User: What surface of bacterial ribonuclease HII is this nanobody meant to cover?
Target sequence: MNNKNKQHKHNCKFIVGIDEAGRGPLAGPVCVGAVGTKLKNKDEKLKILEGIKDSKKLSAKKREEWFKVLRENPEFECHHIFVSNEAIDKFGIRKAVIFGAEKVLEKFSRQPDLVLLDGSLYAPGKYNQETIIKGDEKIPLIAAGSIVAKVSRDRVMINMHQKYPEYCFNEHKGYGTKKHFEKIIKHGFCEIHRKTFCGSVVSLAKNG
Starting nanobody: EVQLVESGGGLVQAGGSLRLSCVASGITLSSYYTAWYRQPPGNERDWVATIRGGKTDYADSVKGRFTVSRDNAKNTLYLQMNSLEPEDTATYYCWDMQEQIWGQGTLVTVSS

Folding the sequences together gives this model.
């Protein structure tokens, strides 16, 4: 009863925005993030999402603030899925991300009426869907998905730093920075490295 | 609704043993990655042990003394702590990677 004023009623669609984080790193999982809400249509603009931006354009502090907004507002349903570095090595990053999109959609309490996906992502054919180039810059709900993915993945990499402090995962989040290359040369690979991504890393570090 | 609840902490003499439990509700601990961390008084949280797809791993400071295990039927993660030392005094937390949640912690105090 008391929450009826927070929900759009008649003719609302349940629409989900999806994006991933961590496609390029040399270590750690990839994360697919998704945010669902009721909208009149895909073009409706929500006041609560006003000012939301692609996760890469936000400071870590701002991303955490938006993540809190999304998680605490009952009008949003937020989910994420991690796909391990082992799965990435076995099946490739493209299949890993597509699998993540499928699995994150299965976490929703009901099948979405429309799925909006960033870039080259797609969902299983049973979903009504649109893939939007630079969707995280154009579509607030995709930007929300990008924030869920990025915050969730960054927290994992910070925790992995506590297990593998020699690689500085708290700083570069597994991306192929000069520091990360130097640590791989010094210490070798650890269990969360994507071995199929690292084939040229040693020769690049030796030449730099 | 999703939560992790740690128990089994308490006061123990050096050389003693304790078994910690972490009971999950709202999720299945058969998920990919769960871990124990600890926070000594006045210090940052440190990694202790991980169970990942049936494989276990331990911080150097606890290897040979601590054993992590999981009971899927009870949806429970365990930490068996033997040969306890005063340096093991901390609040112990379990963590689930998939849901990004921590338990409330259980205090372990090891007296000399």
């Amino acid at each position: 009863m008391n929450n009826k004023n927070k929900q759009h009623k008649h003719n609302c669609k349940f629409i989900v925005g999806i994006d991933e984080a961590g496609r390029g790193p040399l270590a750690g999982p990839v994360c697919v993030g998704a945010v669902g809400t009721k909208l009149k249509n895909k073009d409706e603009k929500l006041k609560i999402l006003e000012g939301i931006k692609d996760s890469k354009k936000l400071s870590a502090k701002k991303r955490e603030e938006w993540f809190k907004v999304l998680r605490e507002n009952p009008e949003f349903e937020c989910h994420h899925i991690f796909v391990s570095n082992e799965a990435i090595d076995k099946f490739g990053i493209r299949k890993a991300v597509i699998f993540g999109a499928e699995k994150v959609l299965e976490k929703f309490s009901r099948q979405p009426d429309l799925v909006l996906l960033d870039g080259s992502l797609y969902a299983p054919g049973k979903y009504n869907q649109e893939t939007i180039i630079k969707g995280d810059e154009k579509i607030p709900l995709i930007a929300a998905g990008s924030i869920v993915a990025k915050v969730s993945r960054d927290r994992v990499m910070i925790n992995m730093h506590q297990k593998y402090p020699e690689y500085c995962f708290n700083e570069h989040k597994g991306y192929g920075t000069k520091k990360h290359f130097e640590k791989i040369i010094k210490h070798g690979f650890c269990e969360i490295h994507r071995k199929t991504f690292c084939g040229s890393v040693v020769s690049l570090a030796k030449n730099g | 609704e999703v939560q992790l609840v740690e128990s089994g902490g308490g006061l123990v003499q050096a050389g003693g043993s304790l078994r910690l439990s972490c009971v999950a509700s709202g999720i299945t601990l058969s998920s990919y990655y769960t871990a124990w961390y600890r926070q000594p008084p006045g210090n940052e949280r440190d990694w202790v042990a991980t169970i990942r797809g049936g494989k276990t791993d331990y911080a150097d400071s606890v290897k040979g003394r601590f054993t992590v295990s999981r009971d899927n039927a009870k949806n429970t993660l365990y930490l068996q702590m033997n040969s306890l030392e005063p340096e093991d005094t901390a609040t112990y937390y379990c963590w689930d990677m998939q849901e990004q949640i921590w338990g409330q912690g259980t205090l372990v105090t090891v007296s000399s």

Expert: The site spans helices, a stretch of strand and nearby loops, though the starting nanobody has no reliable placement on it. All structures and binding effects here are computed estimates that only experiments could confirm. Numbering runs sequentially along each chain, not by an antibody scheme. Each step mutates the parent, the best nanobody so far.

User: Does M97R, in CDR3, give better predicted affinity than the parent has?

Expert: No, poorer predicted affinity. It puts a positive charge in place of greasy methionine, but neither version docks convincingly, so contacts cannot explain the decline.

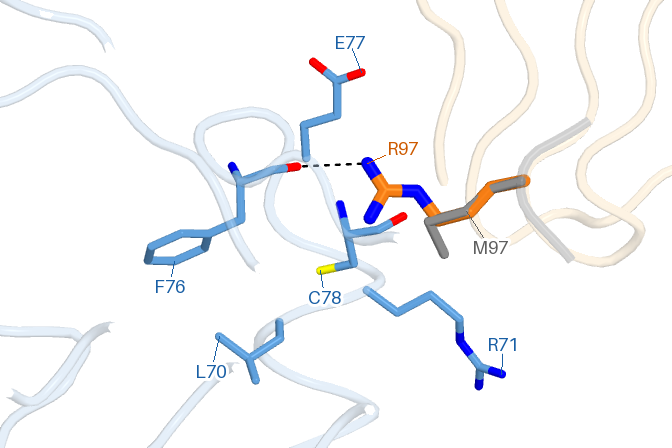
M97R near target Leu70, Arg71 and Phe76, with the parent overlaid on the new pose, the old side chain gray, the new one orange and target residues blue. These views use one predicted model apiece and draw its polar contacts as dashes; a bond that most other predictions lack is treated as absent in the text.

User: I'm tempted to drop R52K, in CDR2, from the panel. Would I miss a better binder?

Expert: No, drop it; predicted binding declines. Lysine keeps the charge with fewer hydrogen-bonding groups, and the placement stays uncertain.

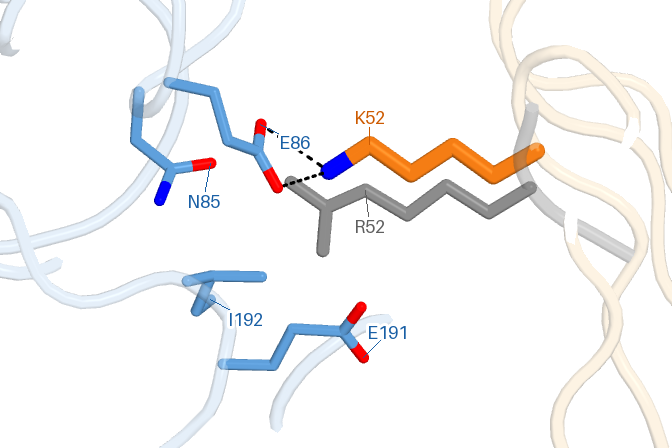
R52K with target Asn85, Glu86, Glu191 and Ile192.

User: Is the D57Y variant, also in CDR2, a poorer binder than the parent?

Expert: Yes, a poorer one in the model. An aromatic ring replaces an acid, with no dependable pose to show why that matters.

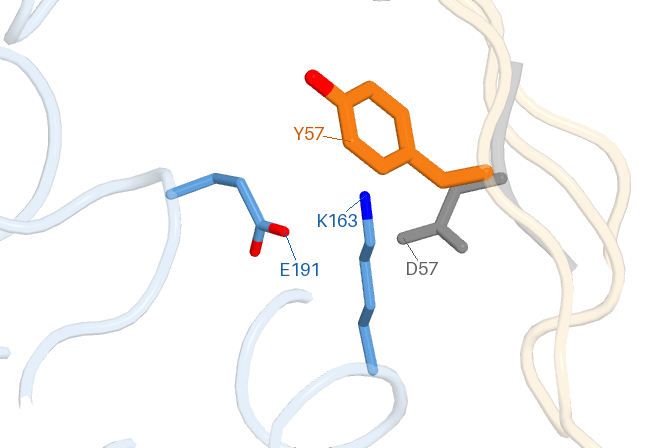
D57Y with target Lys163 and Glu191.

User: Does R52G improve affinity?

Expert: No, predicted affinity falls. Glycine removes the side chain and may loosen CDR2, but the docking remains unresolved.

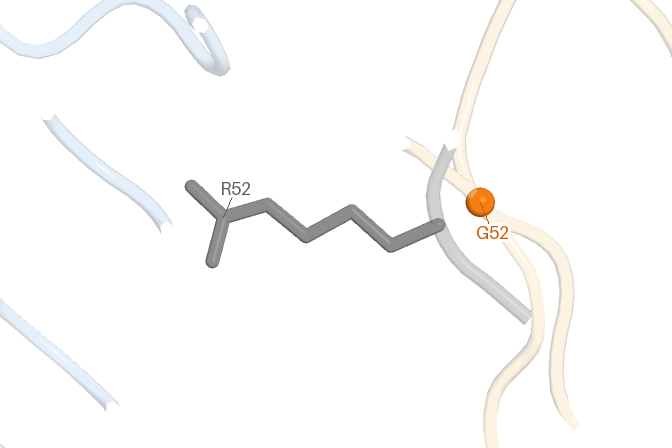
R52G, with the parent overlaid on the new pose and no target residue close enough to draw.

User: Would skipping M97I mean missing a better binder?

Expert: No, it is expected to bind worse. Isoleucine stays hydrophobic but is shorter and branched. There are still no trustworthy contacts to compare.

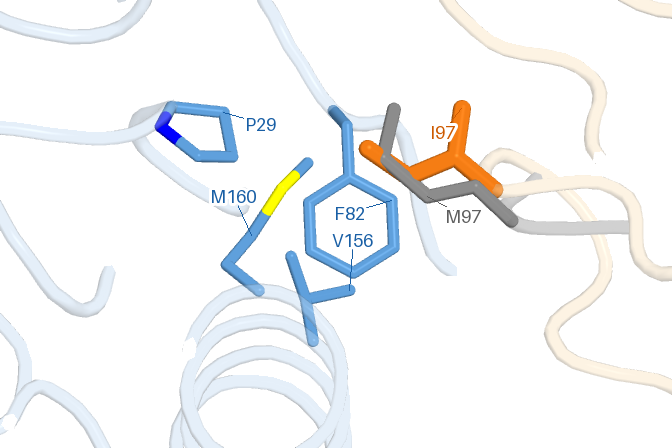
M97I with target Pro29, Phe82, Val156 and Met160.

User: Is T50F, in CDR2, a poorer binder?

Expert: Yes, by prediction. A bulky ring replaces a small polar side chain, and the nanobody still finds no clear position.

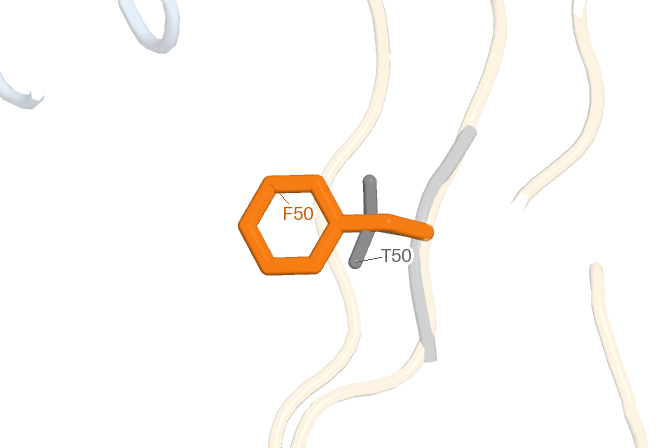
T50F, with the parent overlaid on the new pose and no target residue within drawing range.

User: Does Y33W, in CDR1, give better affinity?

Expert: No, poorer computed affinity. Tryptophan enlarges the ring system and lacks the hydroxyl, but without a settled pose the cause is unclear.

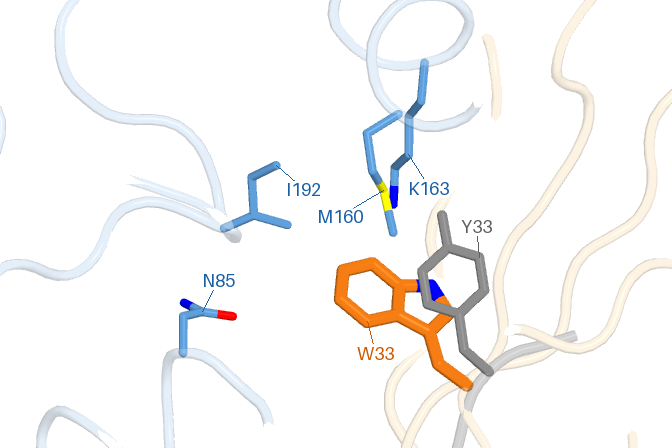
Y33W with target Asn85, Met160, Lys163 and Ile192.

User: If I leave out R52N, do I lose a better binder?

Expert: No, modelled binding declines. Asparagine is short and neutral, and the placement is again unreliable. With lysine and glycine also worse, arginine's particular shape and charge may both matter. The parent remains the starting nanobody.

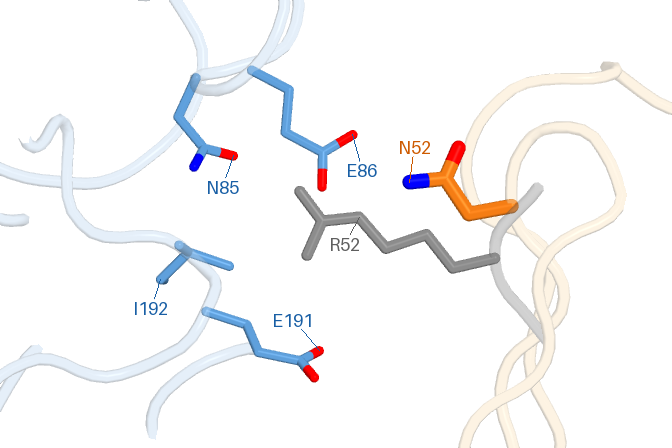
R52N with target Asn85, Glu86, Glu191 and Ile192.

User: Is the T50D variant a poorer binder than the parent?

Expert: No, it is a better predicted binder. The nanobody now takes a credible pose, with its Asp50 forming a salt bridge to target Lys163. Neither threonine nor phenylalanine can offer that charge pairing, which plausibly anchors the pose. T50D is carried forward.

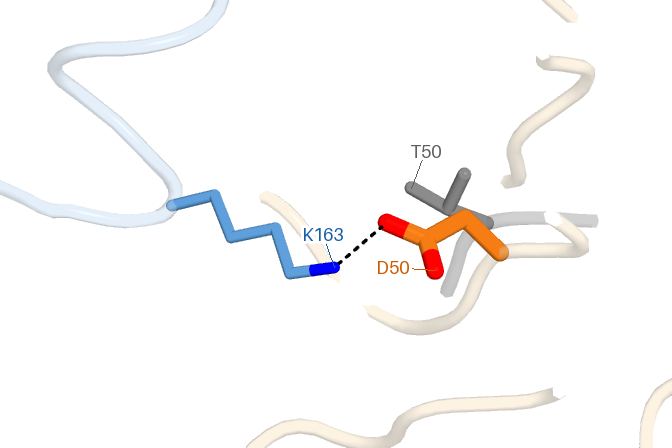
T50D with target Lys163.

User: Does K55R, in CDR2, raise affinity over this parent?

Expert: No, predicted affinity is about equal. The nanobody's Lys55 has no stable partner, while Arg55 forms a salt bridge with target Glu86. Meanwhile, nanobody Gln98 loses touch with target Ile81. The changes may cancel, or an exposed bridge may add little. Lys55 stays.

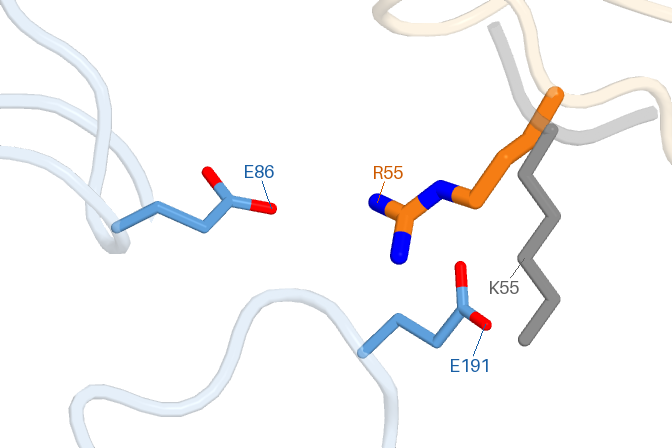
K55R with target Glu86 and Glu191.

User: I'm inclined to drop W95N, in CDR3. Would I miss a better binder?

Expert: No, it is predicted to bind about the same. The nanobody's Trp95 lies against target Val156, Asn159 and Met160, whereas Asn95 only grazes Asn159. Nanobody Tyr37 also loses its hydrogen bond to the target's Asn159 backbone, and nanobody Tyr32 takes over from Met97 in touching target Phe82. The contacts don't explain why so much loss costs so little. The parent keeps Trp95.

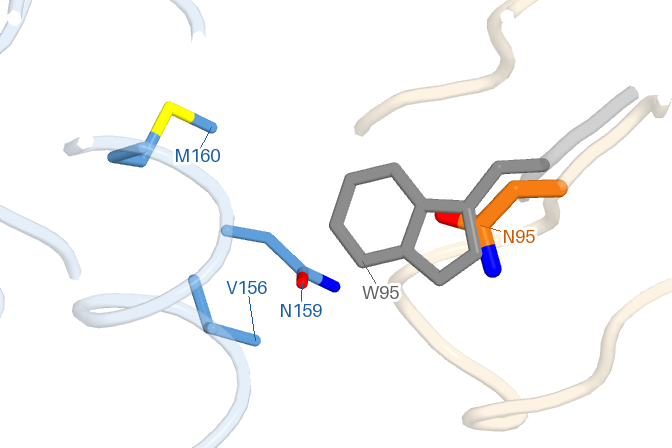
W95N with target Val156, Asn159 and Met160.

User: Is M97Y a poorer binder?

Expert: No, a better one in the prediction. Nanobody Tyr97 meets the same target residues as methionine does: Pro29, Phe82 and Val156. A broad, rigid ring probably fits this nonpolar patch more snugly. The gain comes even though nanobody Trp47 loses contact with target Gln162, and Trp95 with target Val156. M97Y joins T50D in the parent.

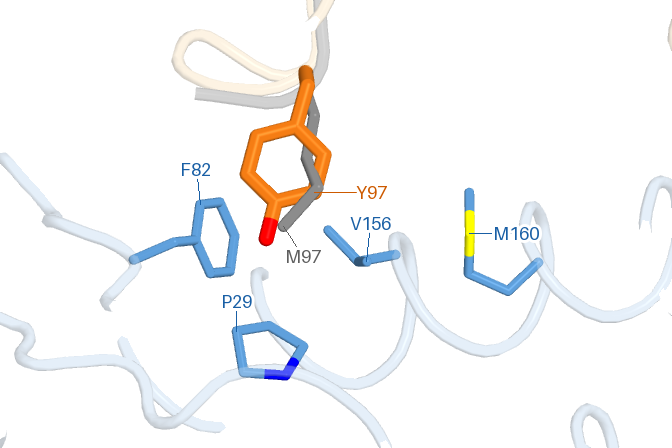
M97Y with target Pro29, Phe82, Val156 and Met160.

User: Does Y33R give better affinity?

Expert: No, far poorer predicted affinity. The nanobody's Tyr33 rests against target Met160, and with arginine the pose is no longer reliable. A positive charge likely suits that greasy neighbor badly. Tryptophan also fares worse, in the starting background, so tyrosine's size may matter too. Tyr33 stays.

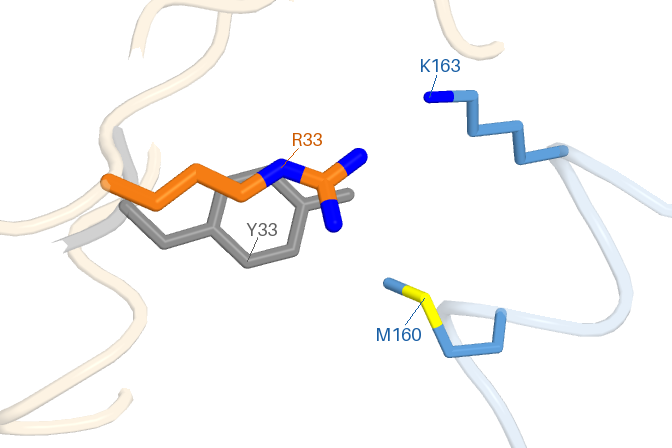
Y33R, overlaid on the parent's pose, with target Met160 and Lys163.

User: Would dropping Q100E, in CDR3, mean missing a better binder?

Expert: Yes, keep it; it is expected to bind better. The nanobody's Gln100 touches target Phe82 and Val156. Glu100 retains Phe82, gives up Val156, and lies along target Arg155, forming a salt bridge with it. Nanobody Gln98 also gains contact with Phe82. Since glutamate and glutamine are nearly the same size, the charge is the likely cause. Q100E is carried forward.

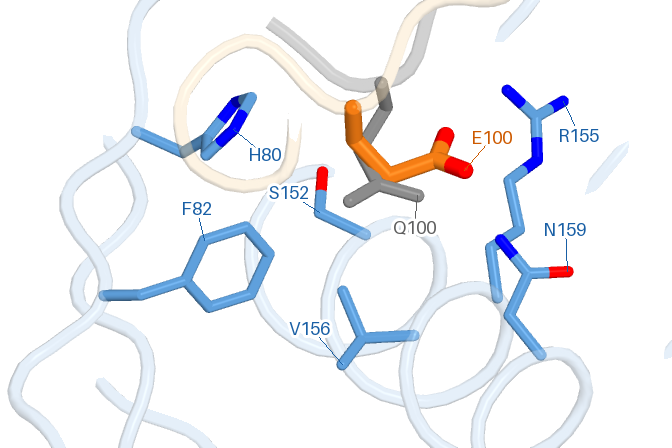
Q100E with target Phe82, Arg155 and Val156 among the surrounding residues.

User: Is the Y97Q variant a poorer binder than this parent?

Expert: Yes, far poorer by prediction. Of the tyrosine's target partners, Pro29, Phe82 and Val156, glutamine keeps only Val156. Nanobody Gln98 picks up target Ile81, but that seems a poor return for trading a ring for a polar amide on a nonpolar patch. Tyr97 stays.

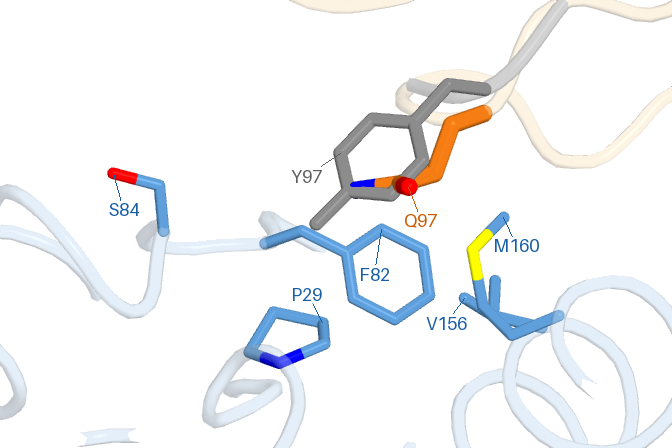
Y97Q with target Pro29, Phe82, Ser84 and Val156.

User: Does Y97S improve affinity?

Expert: No, computed affinity is far poorer. Nanobody Ser97 touches target Phe82 and makes a backbone hydrogen bond to target His80, but loses Pro29 and Val156.

The wider interface shifts too. Nanobody Tyr32 moves onto target Pro29 and Phe82, and nanobody Arg52 onto target Ile192. The nanobody's Trp95, Gln98 and Glu99 lose, respectively, target Met160, target Phe82 and a salt bridge to target Lys107. Serine appears too small to fill the tyrosine's place, so the parent is unchanged.

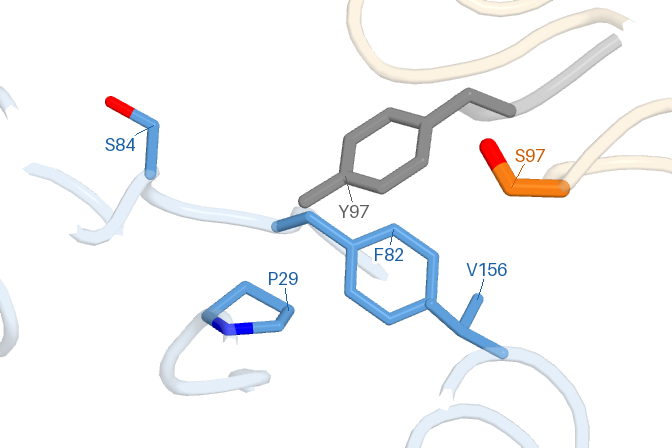
Y97S with target Pro29, Phe82, Ser84 and Val156.

User: Which design comes out best overall?

Expert: The one with T50D, M97Y and Q100E. It is predicted to bind far better than the start, although its modelled interface is only moderately certain.
Final nanobody: EVQLVESGGGLVQAGGSLRLSCVASGITLSSYYTAWYRQPPGNERDWVADIRGGKTDYADSVKGRFTVSRDNAKNTLYLQMNSLEPEDTATYYCWDYQEEIWGQGTLVTVSS

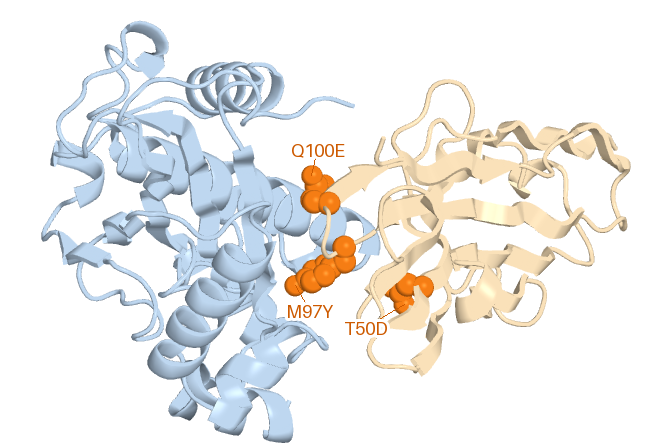
The whole final complex, with the target pale blue, the nanobody pale orange and the side chains that differ from the start as orange spheres.

User: So what does this target want from a binder?

Expert: The predictions favor aromatic contact with its nonpolar surface, flanked by acids facing its positive residues. Nanobody Tyr97 covers target Pro29, Phe82 and Val156, while nanobody Tyr33 covers target Met160. Nanobody Asp50 and Asp57 pair with target Lys163, Glu100 with target Arg155, and Glu99 with target Lys107, though position 99 is never varied.

In the final model, nanobody Arg52 forms a salt bridge with target Glu86 and hydrogen bonds to target Asn85 and the Glu191 backbone. That suggests a reason to keep it, though its substitutions, like D57Y, are only assessed before a reliable pose exists. Nanobody framework residues Tyr37, Trp47 and Trp102 add contact along the target helix from Asn159 to Lys163.

On the nanobody, the predictions argue against glutamine or serine at 97 and arginine at 33 most strongly. Less securely, they disfavor arginine or isoleucine at 97, tryptophan at 33, bulky rings at 50 or 57, and replacing Arg52. Positions 55 and 95 tolerate the mutations tried, a reminder that gaining or losing contacts need not change predicted affinity.